Mutations in a nanobody designed against a CRM domain-containing protein

The target was the CRM domain-containing protein of an endosymbiont of Galathealinum brachiosum.

Target sequence: MPLSKPQMKHLVSLTHNLKAVIMIGQNGLTENILKELEIALDFHELVKIKIASGDKGTLNQIIEQLIHKTSAEKVKAIGKTLTLFRRNTQKPKIDLPKR

Starting nanobody, numbered sequentially along the chain: QVQLVESGGGLVQAGGTLKLSCAASGSSGEILLMAWYRQAPGKQRELVASIYYGGRKDYADSVKGRFTISKDNAENTLYLRMNSLKPEDTAVYYCKAVIYRSDRFEYYWGQGTQVTVSS

A model of the two together, with the target as the first chain:
């Protein structure tokens, strides 16, 4: 279910104090990194990722792959930092405003 | 420190059933994932099944329909029910837990339990 404008605004406001829990280095997106991201999204719902890509094209490809593989919503992408959100309907953690 | 103790391994005939258990004990933390891995002689350790914090379960294709992962949250015990066992399921089975503590992931492994499936 897509996020409403109030819900997205709320999530963006939360990104300011997030620490990155996933780091993607020169080896790019690996199966181990994807597994860790799945674990983090399932538990935290809102996850900050740092991507140490060498160029903008590679950065954008990694971001596209992450969103596609996880079905997460892009909340914020600034520089080499990406924040994703995916709701855990069984054990929600983040309170979202009404739609 | 989290300790993982596996049990339930053994020798079984092809077509048989085993139930593995993994008891988790130690200091508190949120368990983000528990999983079963296995390693046959001369092969790399491979994921068999996992259960996430939110209850999602994943299985390797080779065990789908035959193995069932479950967790008893009250006893902090992970299970693997293995039905229709085949000789190729022979391996040491390891329990893994991923814990979130102090703003980082911590990874814990059990010592393993041997499963041998004879024809």
């Amino acid at each position: 279910m897509p996020l409403s404008k109030p819900q997205m605004k709320h999530l963006v406001s939360l990104t300011h104090n997030l620490k990155a829990v996933i780091m993607i280095g020169q080896n790019g997106l690996t199966e181990n990194i994807l597994k860790e991201l799945e674990i983090a999204l399932d538990f935290h719902e809102l996850v900050k990722i740092k991507i140490a890509s060498g160029d903008k094209g590679t950065l954008n490809q990694i971001i596209e792959q992450l969103i596609h593989k996880t079905s997460a919503e892009k909340v914020k992408a600034i520089g080499k930092t990406l924040t994703l959100f995916r709701r855990n309907t069984q054990k929600p953690k983040i309170d979202l405003p009404k739609r | 420190q989290v300790q993982l103790v596996e049990s339930g391994g053994g020798l079984v005939q092809a077509g048989g059933t085993l139930k593995l258990s993994c008891a988790a004990s130690g200091s508190s933390g949120e368990i983000l994932l528990m999983a079963w891995y296995r390693q046959a002689p001369g092969k790399q350790r491979e994921l068999v099944a996992s259960i996430y914090y939110g209850g999602r379960k994943d299985y390797a294709d080779s065990v789908k329909g035959r193995f069932t992962i479950s967790k008893d949250n009250a006893e902090n015990t992970l299970y693997l029910r293995m039905n229709s066992l085949k000789p190729e399921d022979t391996a040491v089975y390891y329990c893994k837990a991923v814990i979130y503590r102090s703003d980082r992931f911590e990874y814990y492994w059990g010592q393993g339990t041997q499963v041998t499936v004879s024809s």

All structures were predicted, and every binding outcome was computed from them rather than measured.

Introducing Y52L/D103G was predicted to lower binding sharply relative to the starting design, the initial reference. In CDR2, Y52 had hydrogen-bonded to target K35 and lain against E38, I39 and D42, while D103 in CDR3 had formed a salt bridge with target K19. The mutant could not be placed reliably, and the effects of losing the ring and the charge could not be separated.

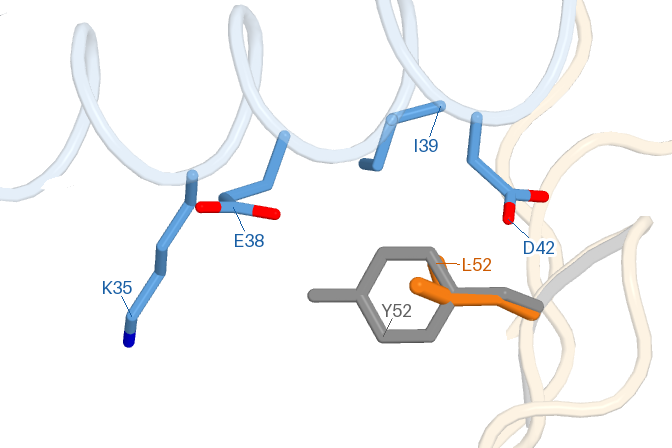
Y52L beside target K35, E38, I39 and D42, with the old side chain in gray, the new one in orange and target residues in blue. These views use one predicted model apiece and draw its polar contacts as dashes; only those that persist from model to model count as bonds in the text.

The L33F/Y53N mutant was expected to bind more weakly than the reference. F33 in CDR1 kept the contact with target I39 and added K35, but binder S50 lost its hydrogen bond to K35. N53 in CDR2 still reached target D42, F43 and K91, although a side-chain hydrogen bond replaced the tyrosine's packing and backbone bond with K91. Either change may have been costly.

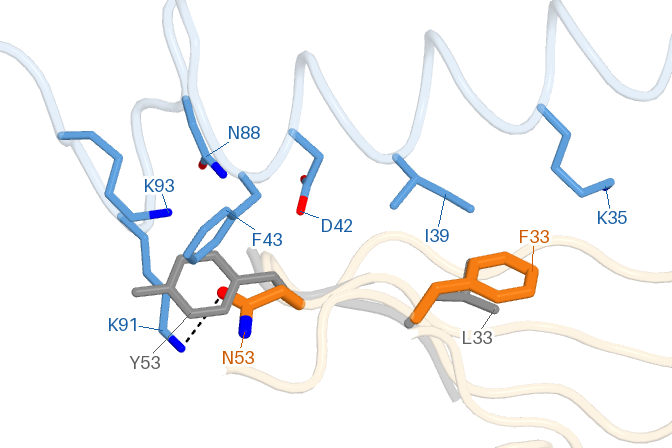
L33F/Y53N with target K35, I39, D42, F43 and K91.

With L32M/Y52N in place, the modelled binder fell far short of the reference, and its position was uncertain. L32 in CDR1 had covered target I39 and F43. Methionine preserves that hydrophobic character, whereas asparagine is much smaller and more polar than tyrosine, making Y52N the likelier cause.

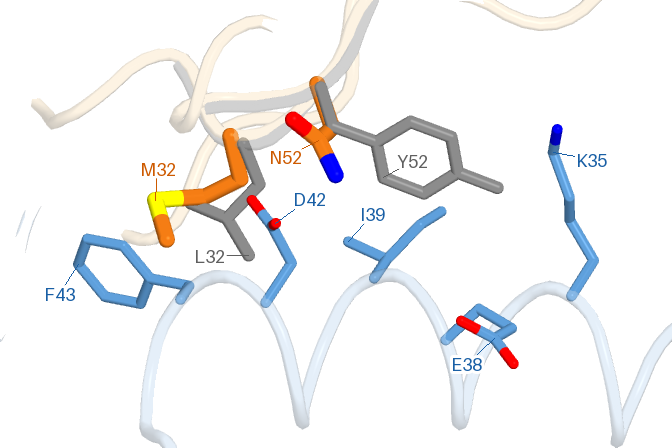
L32M/Y52N laid onto the reference pose, near target E38, I39, D42 and F43.

In the G54S/F105M mutant, the predicted hold on the target was stronger, and this became the reference. S54 in CDR2 kept the backbone hydrogen bond to target D42 and added another through its hydroxyl, a good partner for a carboxylate. In CDR3, M105 touched target I39 where phenylalanine had touched A40. The pair came out ahead despite losing the salt bridge from binder D103 to target K19, but neither mutation was tested alone.

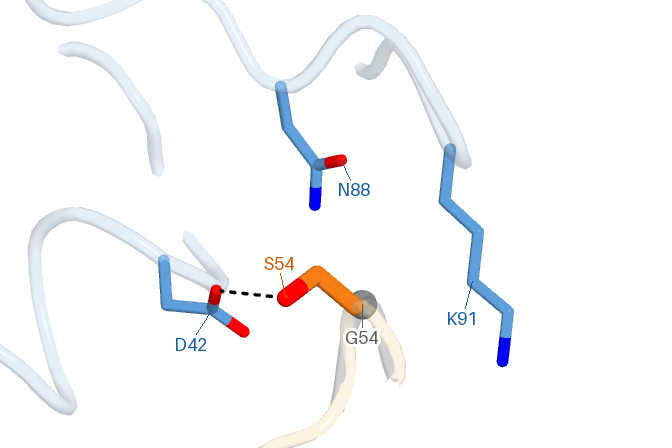
G54S beside target D42, N88 and K91.

Introducing L32N/Y52S greatly reduced predicted binding and left no dependable model of the complex. Both original side chains had rested on target I39, with L32 also meeting F43. Small polar replacements would presumably cover this hydrophobic helical surface poorly.

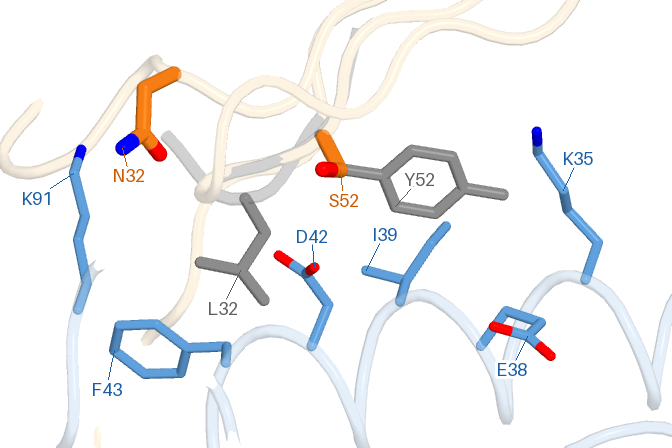
L32N/Y52S laid onto the reference pose, near target E38, I39, D42 and F43.

The L32F mutant was expected to bind far more weakly than the reference, and it too had no well-defined placement. Since hydrophobicity was retained, shape was the probable problem: a rigid ring may not fit where leucine had nestled against target I39 and F43.

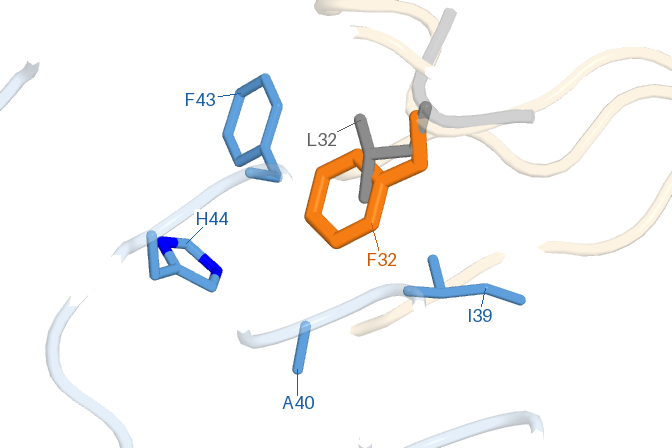
L32F with target I39, A40, F43 and H44.

With Y100W in place, the binder was predicted to outbind the reference, which it replaced. The tyrosine in CDR3 had contacted target F43 and H44. Tryptophan kept both and also reached V21, so the larger ring probably helped by burying more nonpolar surface.

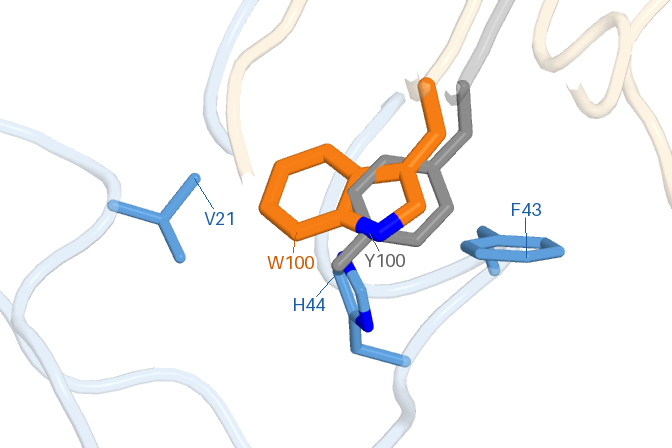
Y100W with target V21, F43 and H44.

In the Y53N/S54N mutant, the computed hold on the target was much weaker, with no trustworthy binding geometry. Y53 had lain against target F43 and K91, and both binder residues had hydrogen-bonded to D42. Both mutants containing Y53N had thus fared poorly, suggesting that the ring mattered, although S54N may have contributed here.

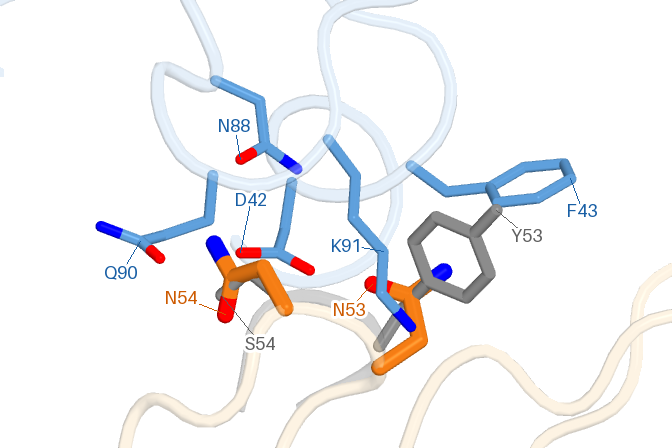
Y53N/S54N laid onto the reference pose, near target D42, F43 and K91.

Introducing Y52D was predicted to weaken binding severely, and the binder's location became unclear. Y52 no longer bonded to target K35 in the reference but still spanned E38, I39 and D42. Aspartate would remove that cover and put a negative charge beside two acidic residues, plausibly explaining the loss.

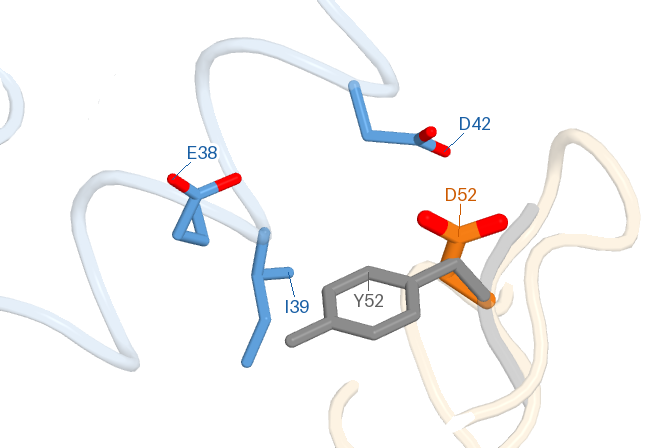
Y52D laid onto the reference pose, near target E38, I39 and D42.

The E30S/L32M mutant was expected to bind more strongly and was adopted as the reference. In CDR1, S30 still touched target F43, and M32 still touched I39 and F43. Elsewhere, binder Y53 gained contact with target K93, and binder D103 with K19. Flexible methionine or removal of the glutamate may have let the loops settle better, but the contacts did not show which. The result also supported Y52N as the cause of the L32M/Y52N loss.

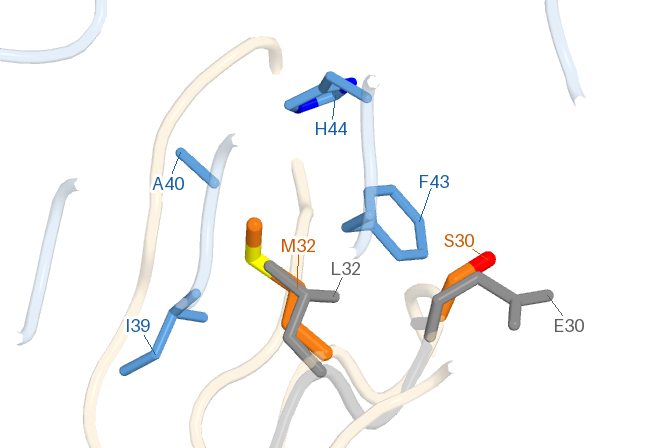
E30S/L32M with target I39, A40, F43 and H44.

With M32W/M105R in place, the modelled binder greatly underperformed the reference and sat differently on the target. W32 kept target I39 but lost F43. R105 left E36 and I39, forming a salt bridge with E38 and a hydrogen bond to the T70 backbone, close to the like-charged R86. These polar contacts apparently did not compensate for the disrupted hydrophobic fit.

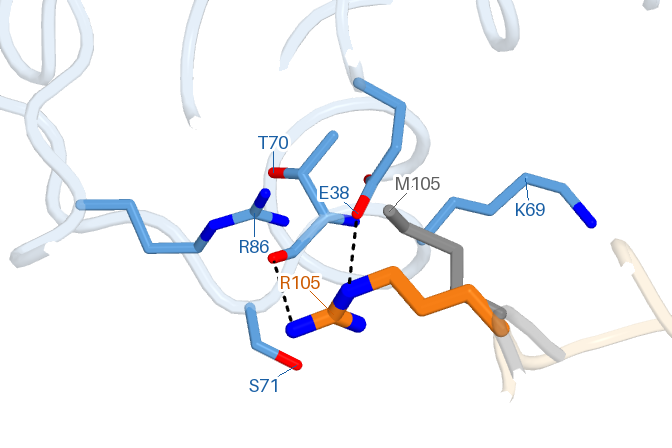
M105R near target E38, T70 and R86, with the old binder laid onto the new pose.

In the Y52F/Y53R mutant, the predicted hold was far weaker, and no credible arrangement emerged. Y52F removed only a hydroxyl. Y53R, however, exchanged a ring lying against target F43, K91 and K93 for a positive charge that the two lysines might repel.

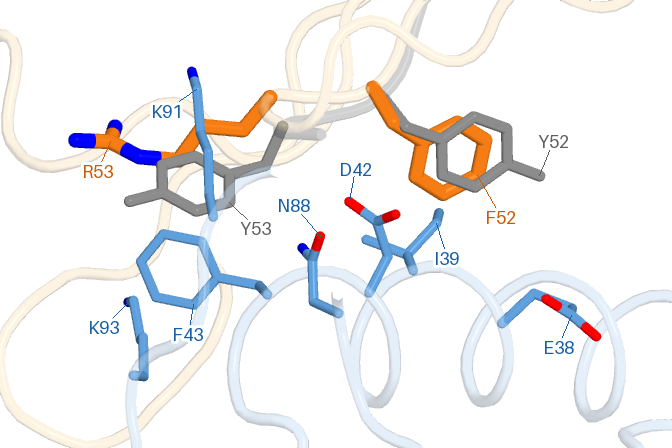
Y52F/Y53R laid onto the reference pose, near target I39, D42, F43, K91 and K93.

Introducing Y52F alone left predicted binding essentially intact, and the reference was retained. Phenylalanine made the same contacts with target E38, I39 and D42. The ring therefore seemed to matter more than the hydroxyl, and Y53R was implicated in the preceding loss.

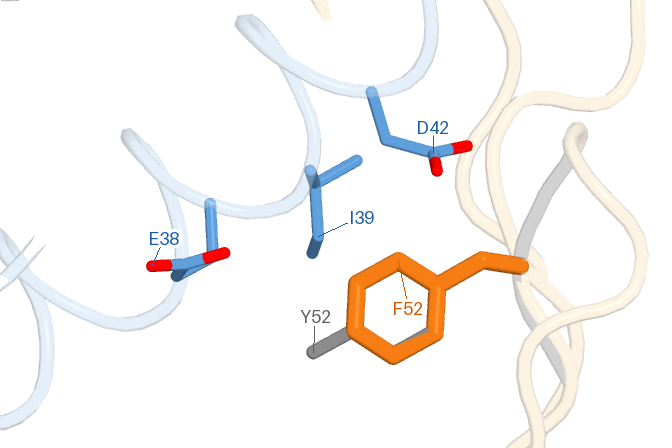
Y52F with target E38, I39 and D42.

The D103L/Y107R mutant was expected to show much weaker binding than the reference. L103 only grazed target K19. In CDR3, Y107 had both hydrogen-bonded to and rested against target E36, whereas R107 offered just a salt bridge. Lost packing may have outweighed the new charge pair, although the contacts did not fully explain so large a drop.

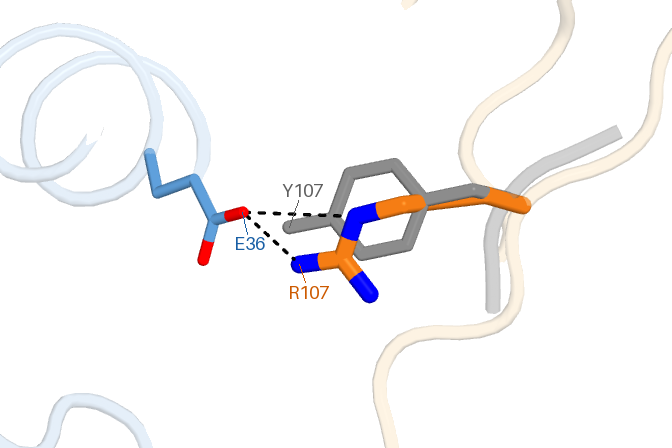
Y107R beside target E36.

With Y52F/R56Y in place, the binder was predicted to fall well below the reference and could not be positioned with confidence. Because Y52F alone was tolerated, R56Y in CDR2 was the probable cause. It removed a salt bridge to target E38, which seemed valuable despite the arginine's proximity to target R86.

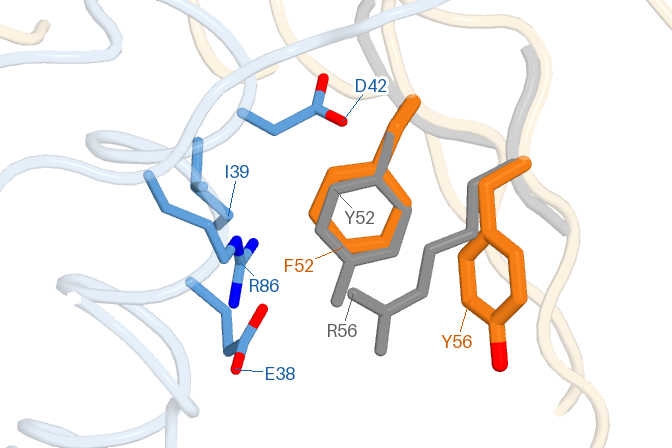
Y52F/R56Y laid onto the reference pose, near target E38, I39, D42 and R86.

In the D103E mutant, the computed hold was about the same, and the reference stood. The longer side chain kept the contact with target K19 and restored a salt bridge. This brought no clear gain, perhaps because surface charge pairs compete with water.

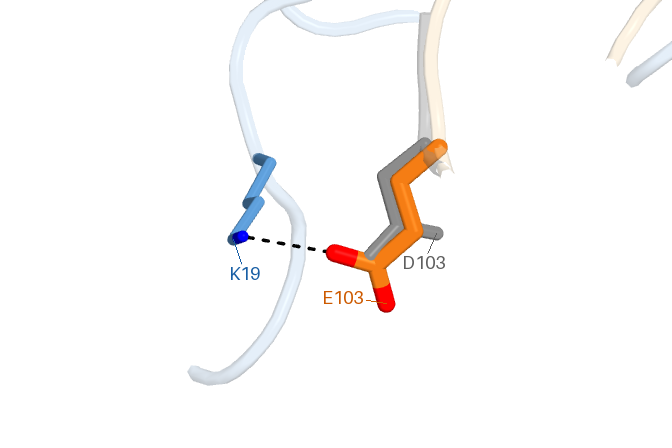
D103E beside target K19.

The best design overall carried E30S/L32M/G54S/Y100W/F105M. It had a confidently modelled interface and was predicted to bind far better than the starting nanobody.

Final sequence: QVQLVESGGGLVQAGGTLKLSCAASGSSGSIMLMAWYRQAPGKQRELVASIYYSGRKDYADSVKGRFTISKDNAENTLYLRMNSLKPEDTAVYYCKAVIWRSDRMEYYWGQGTQVTVSS

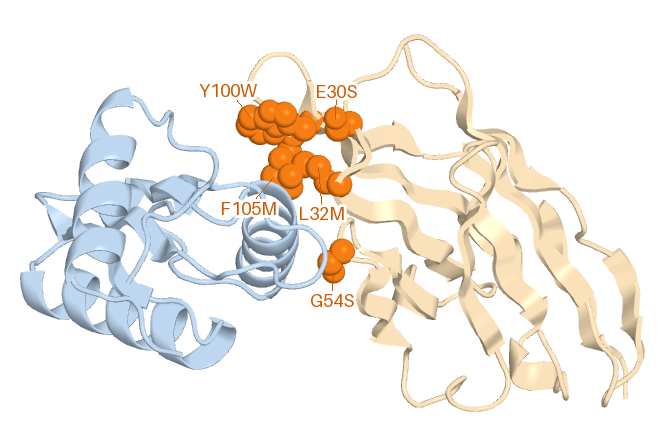
The final complex, with the target in pale blue, the binder in pale orange and side chains that differ from the start as orange spheres.

The predictions favored close hydrophobic cover of target I39 and F43, supplied by binder M32, L33, V98 and M105 together with the aromatic residues around them. Position 32 suited methionine or leucine, and position 52 suited tyrosine or phenylalanine across target E38, I39 and D42. Tyrosine was preferred at 53, against target F43, K91 and K93, and tryptophan at 100, where it reached V21 as well as F43 and H44. The favored polar contacts linked binder S54 to target D42, R56 to E38 and Y107 to E36, while aspartate and glutamate served equally at 103.

The predictions argued against rings at 32, nonaromatic residues at 52, especially an acidic one, and giving up the arginine at 56. Mutants with arginine at 53, 105 or 107 also fared poorly, although each carried a second mutation. In these models, added salt bridges did not make up for lost packing.